Student: The target is a class I SAM-dependent methyltransferase from Methanonatronarchaeia. The site mixes greasy and aromatic side chains with polar groups, spread over helices and loops. How can a small helical binder cover the grease without stranding polar atoms away from water?

Tutor: It has to match both shape and polarity, position by position. All the structures and binding outcomes here come from computation, and none is a measurement.

Student: Here is the target: MIKKISRYLERRYSNSKFYFKIYATPYIGVLNREIKLSGIKNQEPKKPILNVGCGTMPFTAYYLAKKTGYSVIAIDQNQEMIEKAKKTIKTLEVQNKIQIKKQDAVKTDYSKYQAVFTALHTQPKKQVYRRYLETAEPETPLLIRKPRGLFKNHYDQIDIKPIRCTNHLMLTFDKTCLYMKE

And here is the starting minibinder, of 68 residues: LRADMTRDEFVEIARIAYRMFGGDPDSPLFKAAEEYARNFYDRVADKVSDDTLIIYALRFAAALKFPQ

In silico complex, binder last:
Amino acid sequence: MIKKISRYLERRYSNSKFYFKIYATPYIGVLNREIKLSGIKNQEPKKPILNVGCGTMPFTAYYLAKKTGYSVIAIDQNQEMIEKAKKTIKTLEVQNKIQIKKQDAVKTDYSKYQAVFTALHTQPKKQVYRRYLETAEPETPLLIRKPRGLFKNHYDQIDIKPIRCTNHLMLTFDKTCLYMKE
Amino acid sequence: LRADMTRDEFVEIARIAYRMFGGDPDSPLFKAAEEYARNFYDRVADKVSDDTLIIYALRFAAALKFPQ
């Protein structure tokens, strides 16, 4: 059985829309809760949403664009990840809503964004938070995913008191917390 | 109820999927998650089909390899 399943997975594994949706489905609820926590649907959309640490399969950016109607800028520092993410966005036919950029979150001007959604694996989060405080406009939502206790040694964290958090049942993270300048 | 797949088989499928994604299933990250995968199986295996368990194993591996 295992060998048959292994060969089946190897043949079926690809960068197809089918496998993207299988992997992304658990994030539907995550993004519903995070969008509510951010309050961005109660705001006039004047600027794009920023997704920090978009990765090779940008589930977060995809659902941000689909669920909010905002334009999304999704950034990562790794060139190989950026190239793969752009291919994924093209395959999903959402390049008119989502722009993938190689960009350093520690050097970003956060005044250009309506809200900031920061991935679980983003590091160093302290320096990202400090740059956000230096450059963001007042009341710009910053959302940060927090690792589940079992994974606290595997993902960076910040030790700064959030305004509020929402809970998730994800394997690697169980909270997203809201921060807001001033 | 409907699943013939054992707990060990479920974890092995997750390991295979993680390796296929380019991960190392002998890494500290994956090893930390294996006990959680066993407990997850115990909660759902009598409620789902083998095909659903395969999807869950894939999602488990993807959550570790493609963090968001």

Each mutant is compared with the parent, the best design so far. Does the replacement R59Y strengthen or weaken the complex?

Tutor: It is predicted to weaken it. In the binder's third helix, arginine hydrogen-bonds to the backbone of target I22 and lies against target T25 and P26. Tyrosine keeps only P26, probably because a rigid ring cannot reproduce arginine's flexible reach to the backbone.

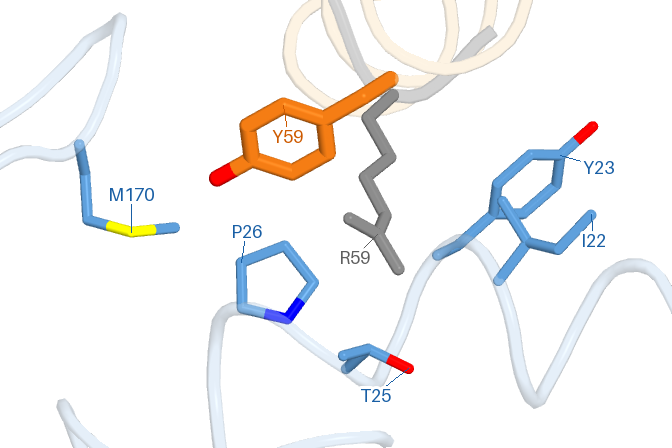
R59Y near target I22, T25 and P26, with the old side chain gray, the new one orange and target residues blue. Only one of the repeated predictions is pictured each time, with dashes for its possible hydrogen bonds; some don't hold up in repeat predictions, and the text doesn't count them.

Student: After L29Q, does the binder attach better than before?

Tutor: No, it is expected to attach far less well. Leucine, in the second helix, rests against target F151 and H154, while glutamine finds no lasting partner. Binder L64 also loses target L171. An amide seems a poor substitute for hydrocarbon beside these rings.

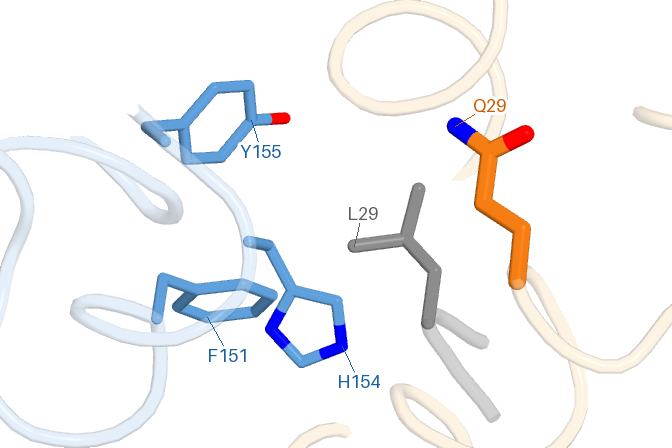
L29Q beside target F151, H154 and Y155.

Student: Is E35V worth synthesizing for tighter binding?

Tutor: Likely yes, as predicted binding improves. This second-helix glutamate has no stable contact, whereas valine meets target L150. Binder A32 reaches that leucine too, Y36 hydrogen-bonds to its backbone, and binder L29 gains target Y155. A nonpolar neighbour plausibly lets the helix settle against this loop. E35V enters the parent.

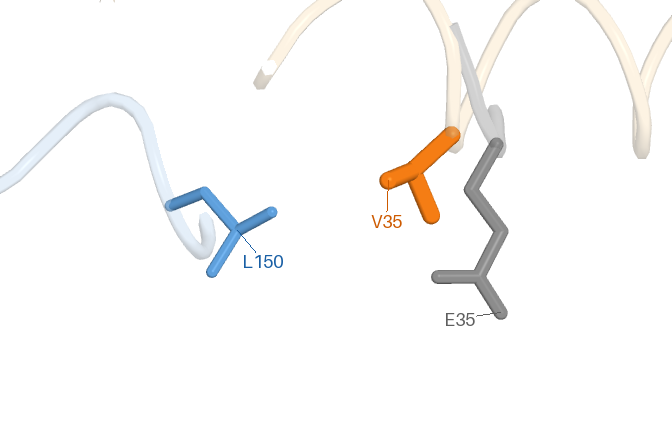
E35V next to target L150.

Student: What consequence does Q68I have for binding?

Tutor: Predicted binding becomes much weaker. The binder's terminal glutamine fits against target Y27 and F59. It hydrogen-bonds to the target's T60 side chain and C54, M57, F59 and T60 backbone, while its own backbone engages target L120 and R145. With isoleucine, the binder cannot be placed reliably. Losing the amide may contribute, but there is no dependable structure to inspect.

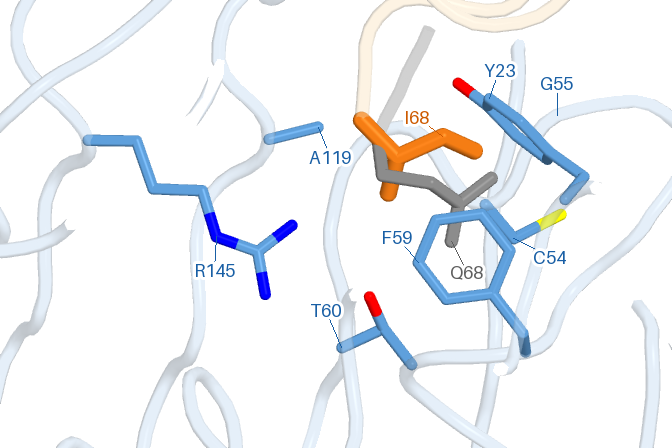
Q68I among target C54, F59, T60 and R145.

Student: What is your best estimate for L29D: does it strengthen, weaken or preserve binding?

Tutor: It weakens it greatly, by this estimate. Aspartate hydrogen-bonds to target H154 but gives up leucine's contacts with target F151 and Y155. Farther along the second helix, binder A32, V35 and Y36 lose interactions with target L150. Together with glutamine, this suggests that position 29 needs nonpolar bulk, even when a hydrogen bond is on offer.

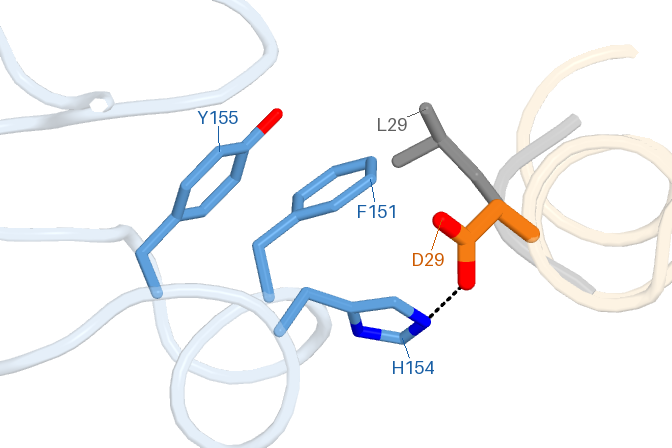
L29D beside target F151, H154 and Y155.

Student: Does L64F strengthen or weaken the complex?

Tutor: The prediction is a large weakening. This third-helix leucine touches target F151 and L171. Phenylalanine keeps both and adds target T172, but binder L29, A32 and A33 lose target Y155, L150 and F151, respectively. The larger ring may wedge the second helix away.

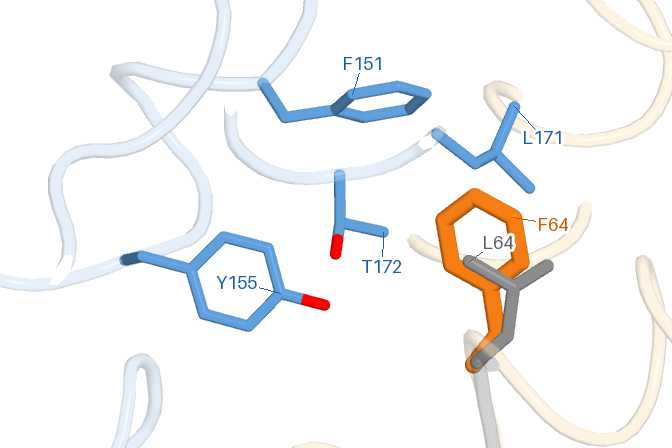
L64F near target F151, L171 and T172.

Student: Does the binder attach better after L64E?

Tutor: No, far less well in the prediction, which yields no trustworthy arrangement of the complex. Putting a charge where leucine meets target F151 and L171 is probably costly. With phenylalanine also faring badly, both size and nonpolar character appear to matter.

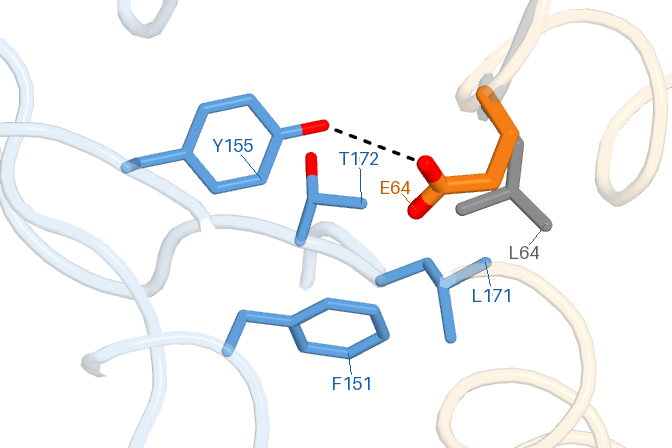
L64E near target F151, Y155 and L171.

Student: Is Y36V worth making for tighter binding?

Tutor: No, it is expected to bind worse. The second-helix tyrosine spans target R148, L150, F151 and L171 and hydrogen-bonds to the L150 backbone. Valine retains only F151 and L171, apparently being too short to bridge these loops.

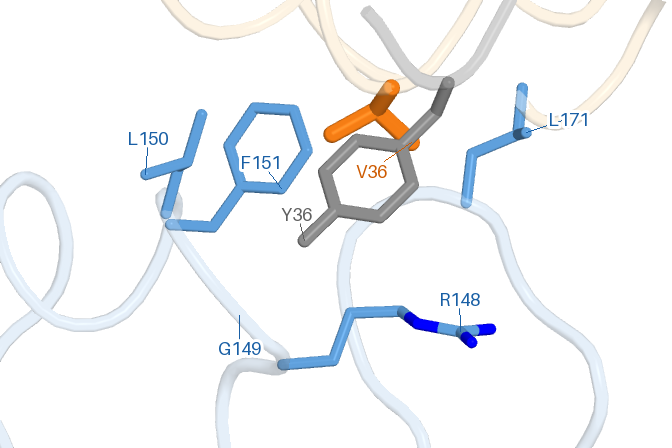
Y36V facing target R148, L150, F151 and L171.

Student: What does Y36W do to binding?

Tutor: Modelled binding becomes weaker. Of tyrosine's partners, tryptophan keeps only target L171. Binder A32 and V35 also lose target L150, and binder L64 loses target F151. Since smaller and larger residues both do worse, tyrosine's particular shape and polarity seem to suit this spot.

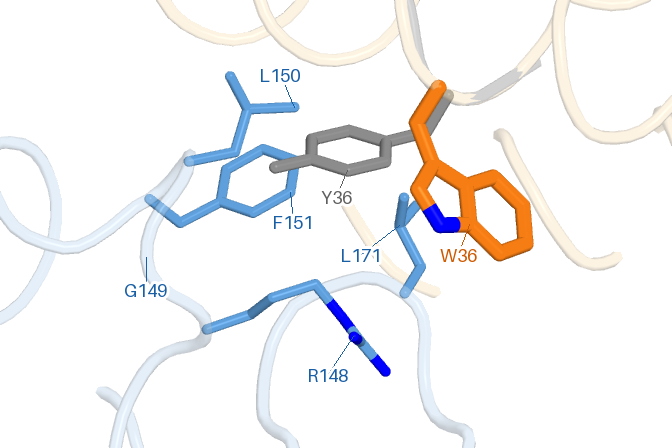
Y36W facing target R148, L150, F151 and L171.

Student: Would you estimate that P28S strengthens, weakens or preserves binding?

Tutor: It strengthens it, by this estimate. Proline, early in the second helix, only grazes target H154. Serine hydrogen-bonds to that histidine through both side chain and backbone, and the backbone of binder L29 joins in. Unlike proline, serine has a hydroxyl and a backbone NH to offer. That seems to outweigh some losses, including binder Y36's hydrogen bond to target L150. P28S joins E35V in the parent.

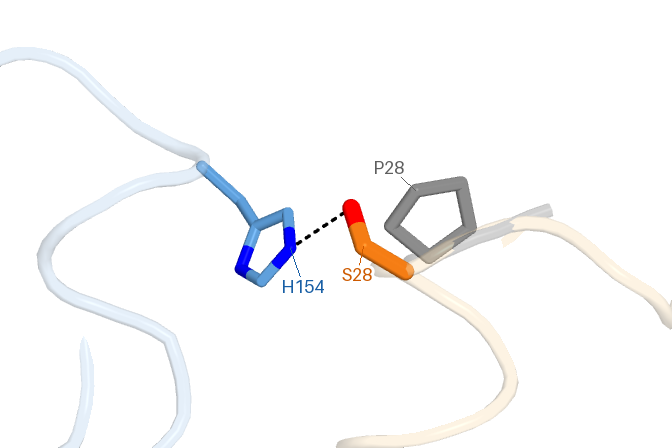
P28S beside target H154.

Student: Does L58H strengthen or weaken the complex?

Tutor: It weakens the modelled complex. In this parent, the third-helix leucine leans on target Y8. Histidine meets target L9 and Y23 instead, while binder I13 and I54 lose target M1 and K4. A polar ring may suit this greasy patch less well, though gains around target L150 blur the explanation.

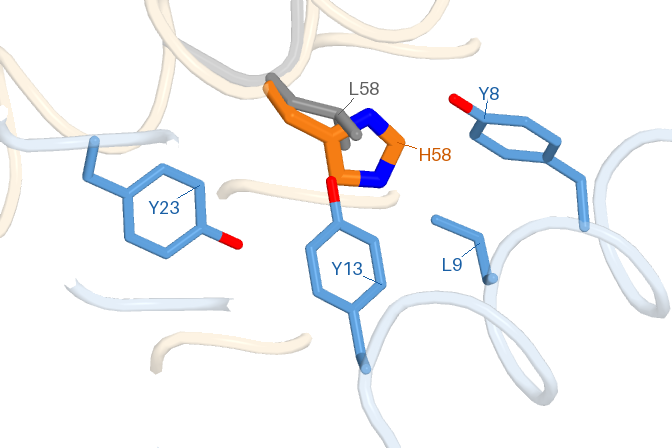
L58H among target Y8, L9, Y13 and Y23.

Student: After A63L, does the binder attach better?

Tutor: No, it is predicted to attach far less well. This third-helix alanine just brushes target L171. Leucine reaches target Y27 instead, while binder R59, A32 and A33 lose target T25, F151 and L171, respectively. Its branched, nonpolar end may fit awkwardly, but other contacts are gained, so the size of the drop is hard to explain.

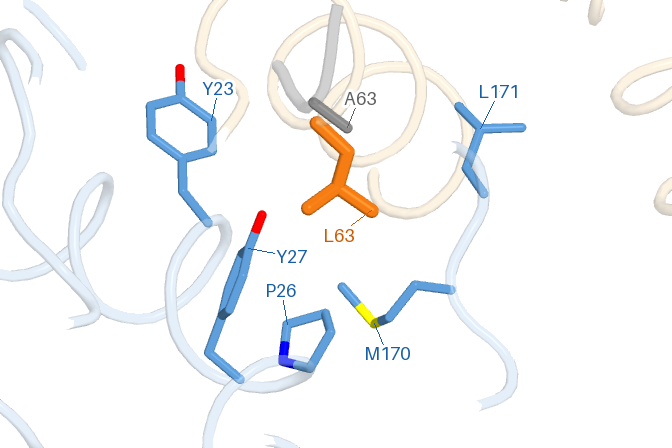
A63L near target P26, Y27 and L171.

Student: Is A63E worth synthesizing for tighter binding?

Tutor: Likely yes, since computed binding improves. Where alanine offers little, glutamate lies along target M170, L171 and T172, hydrogen-bonding to the backbone of the latter two and to the T172 side chain. Backbone NH groups and a hydroxyl are good partners for a carboxylate. The contrast with leucine suggests that polar pairing matters here more than filling space. A63E is carried forward with E35V and P28S.

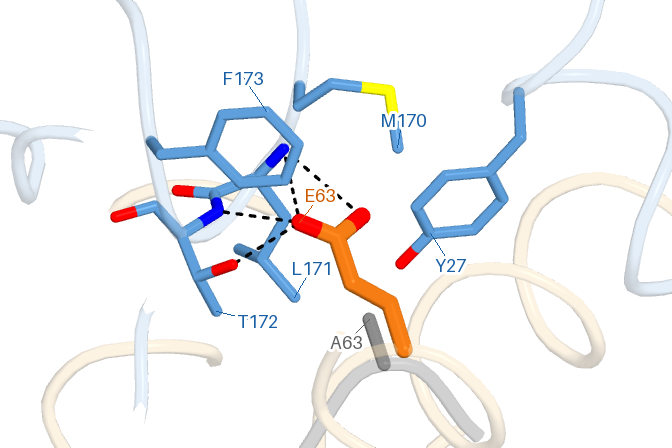
A63E alongside target M170, L171 and T172.

Student: What consequence does Y36V have in this parent?

Tutor: Predicted binding again becomes weaker. Tyrosine touches target R148, L150 and L171, and valine keeps only L171. The parent already lacks the hydrogen bond to L150, so the ring's reach appears valuable in itself.

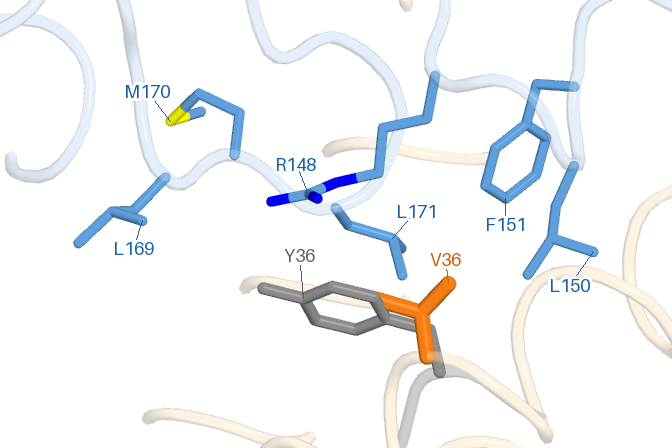
Y36V near target R148, L150 and L171.

Student: What is your estimate for I54V?

Tutor: It roughly preserves binding, by this estimate. The third-helix isoleucine contacts target Y8 and Y13. Valine touches target I5 instead, and binder F21 picks up target Y13. One nonpolar contact seems to stand in for another. The parent keeps isoleucine.

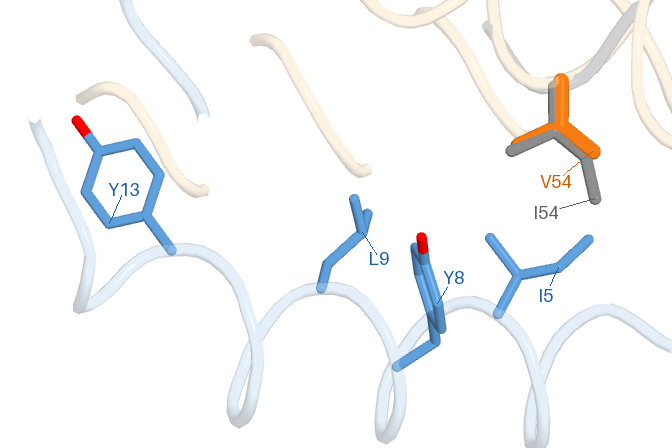
I54V near target I5, Y8 and Y13.

Student: Does Q68L strengthen or weaken the complex?

Tutor: It is expected to weaken it. At the binder's tip, leucine still fits against target Y27 and F59 and keeps the backbone links to target L120 and R145. The hydrogen bonds to target M57, F59 and T60 disappear. As with isoleucine, the missing amide is a likely cause, here leaving polar target groups without their partner.

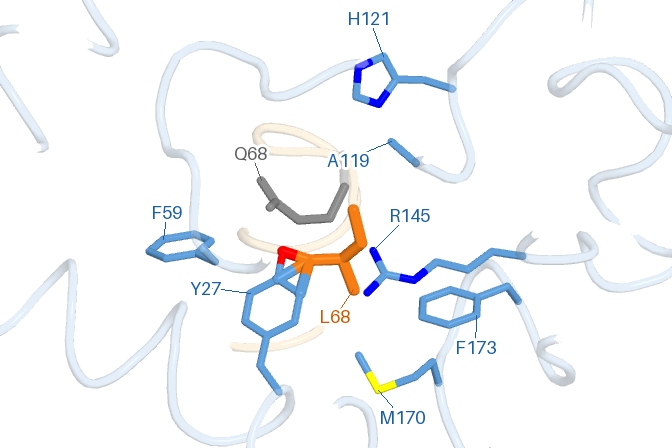
Q68L among target Y27, F59 and R145.

Student: Does the binder attach better after A37M?

Tutor: No, about as before in the prediction. Neither alanine nor methionine makes a lasting target contact from this second-helix position, so the longer side chain presumably has nothing to add. Alanine stays.

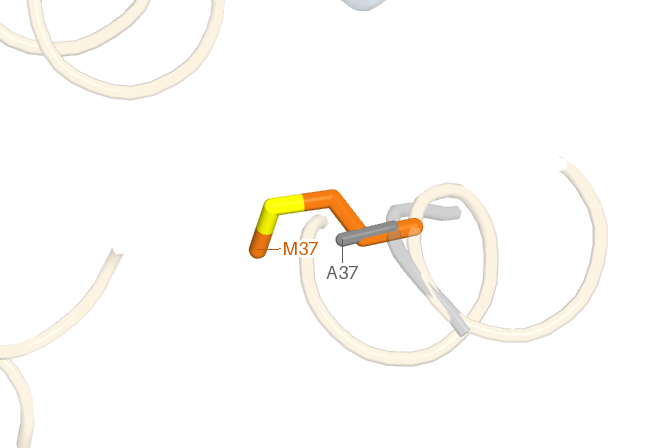
A37M, with no target residue close enough to be drawn.

Student: Which design comes out best overall?

Tutor: The one carrying P28S+E35V+A63E. It is predicted to bind far better than the starting design, and its interface is modelled with confidence.

Its sequence is: LRADMTRDEFVEIARIAYRMFGGDPDSSLFKAAEVYARNFYDRVADKVSDDTLIIYALRFAAELKFPQ

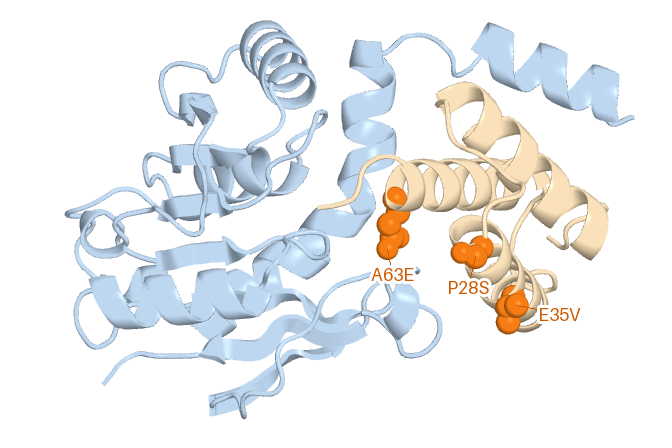
The whole final complex, with the target pale blue, the binder pale orange and side chains that differ from the start as orange spheres.

Student: So what does this target want from a binder?

Tutor: The predictions favor well-fitted nonpolar side chains over the target's L150, F151 and L171. On the binder, that means leucine at 29 and 64, valine at 35, and tyrosine at 36, which also reaches target R148. Leucine is preferred to histidine at 58, by the target's L9 and Y13.

Around these patches they favor polar groups with definite partners. Binder S28 pairs with target H154, binder R59 with the backbone of target I22, and binder E63 with target L171 and T172. Binder Q68 ties into the target's M57, F59 and T60.

They argue against polar residues at 29, charge or a large ring at 64, and leucine at 63. They also disfavor valine or tryptophan at 36, tyrosine at 59, and a hydrocarbon side chain in place of the amide at 68. Binder positions 37 and 54 look more forgiving, at least for the nonpolar replacements considered.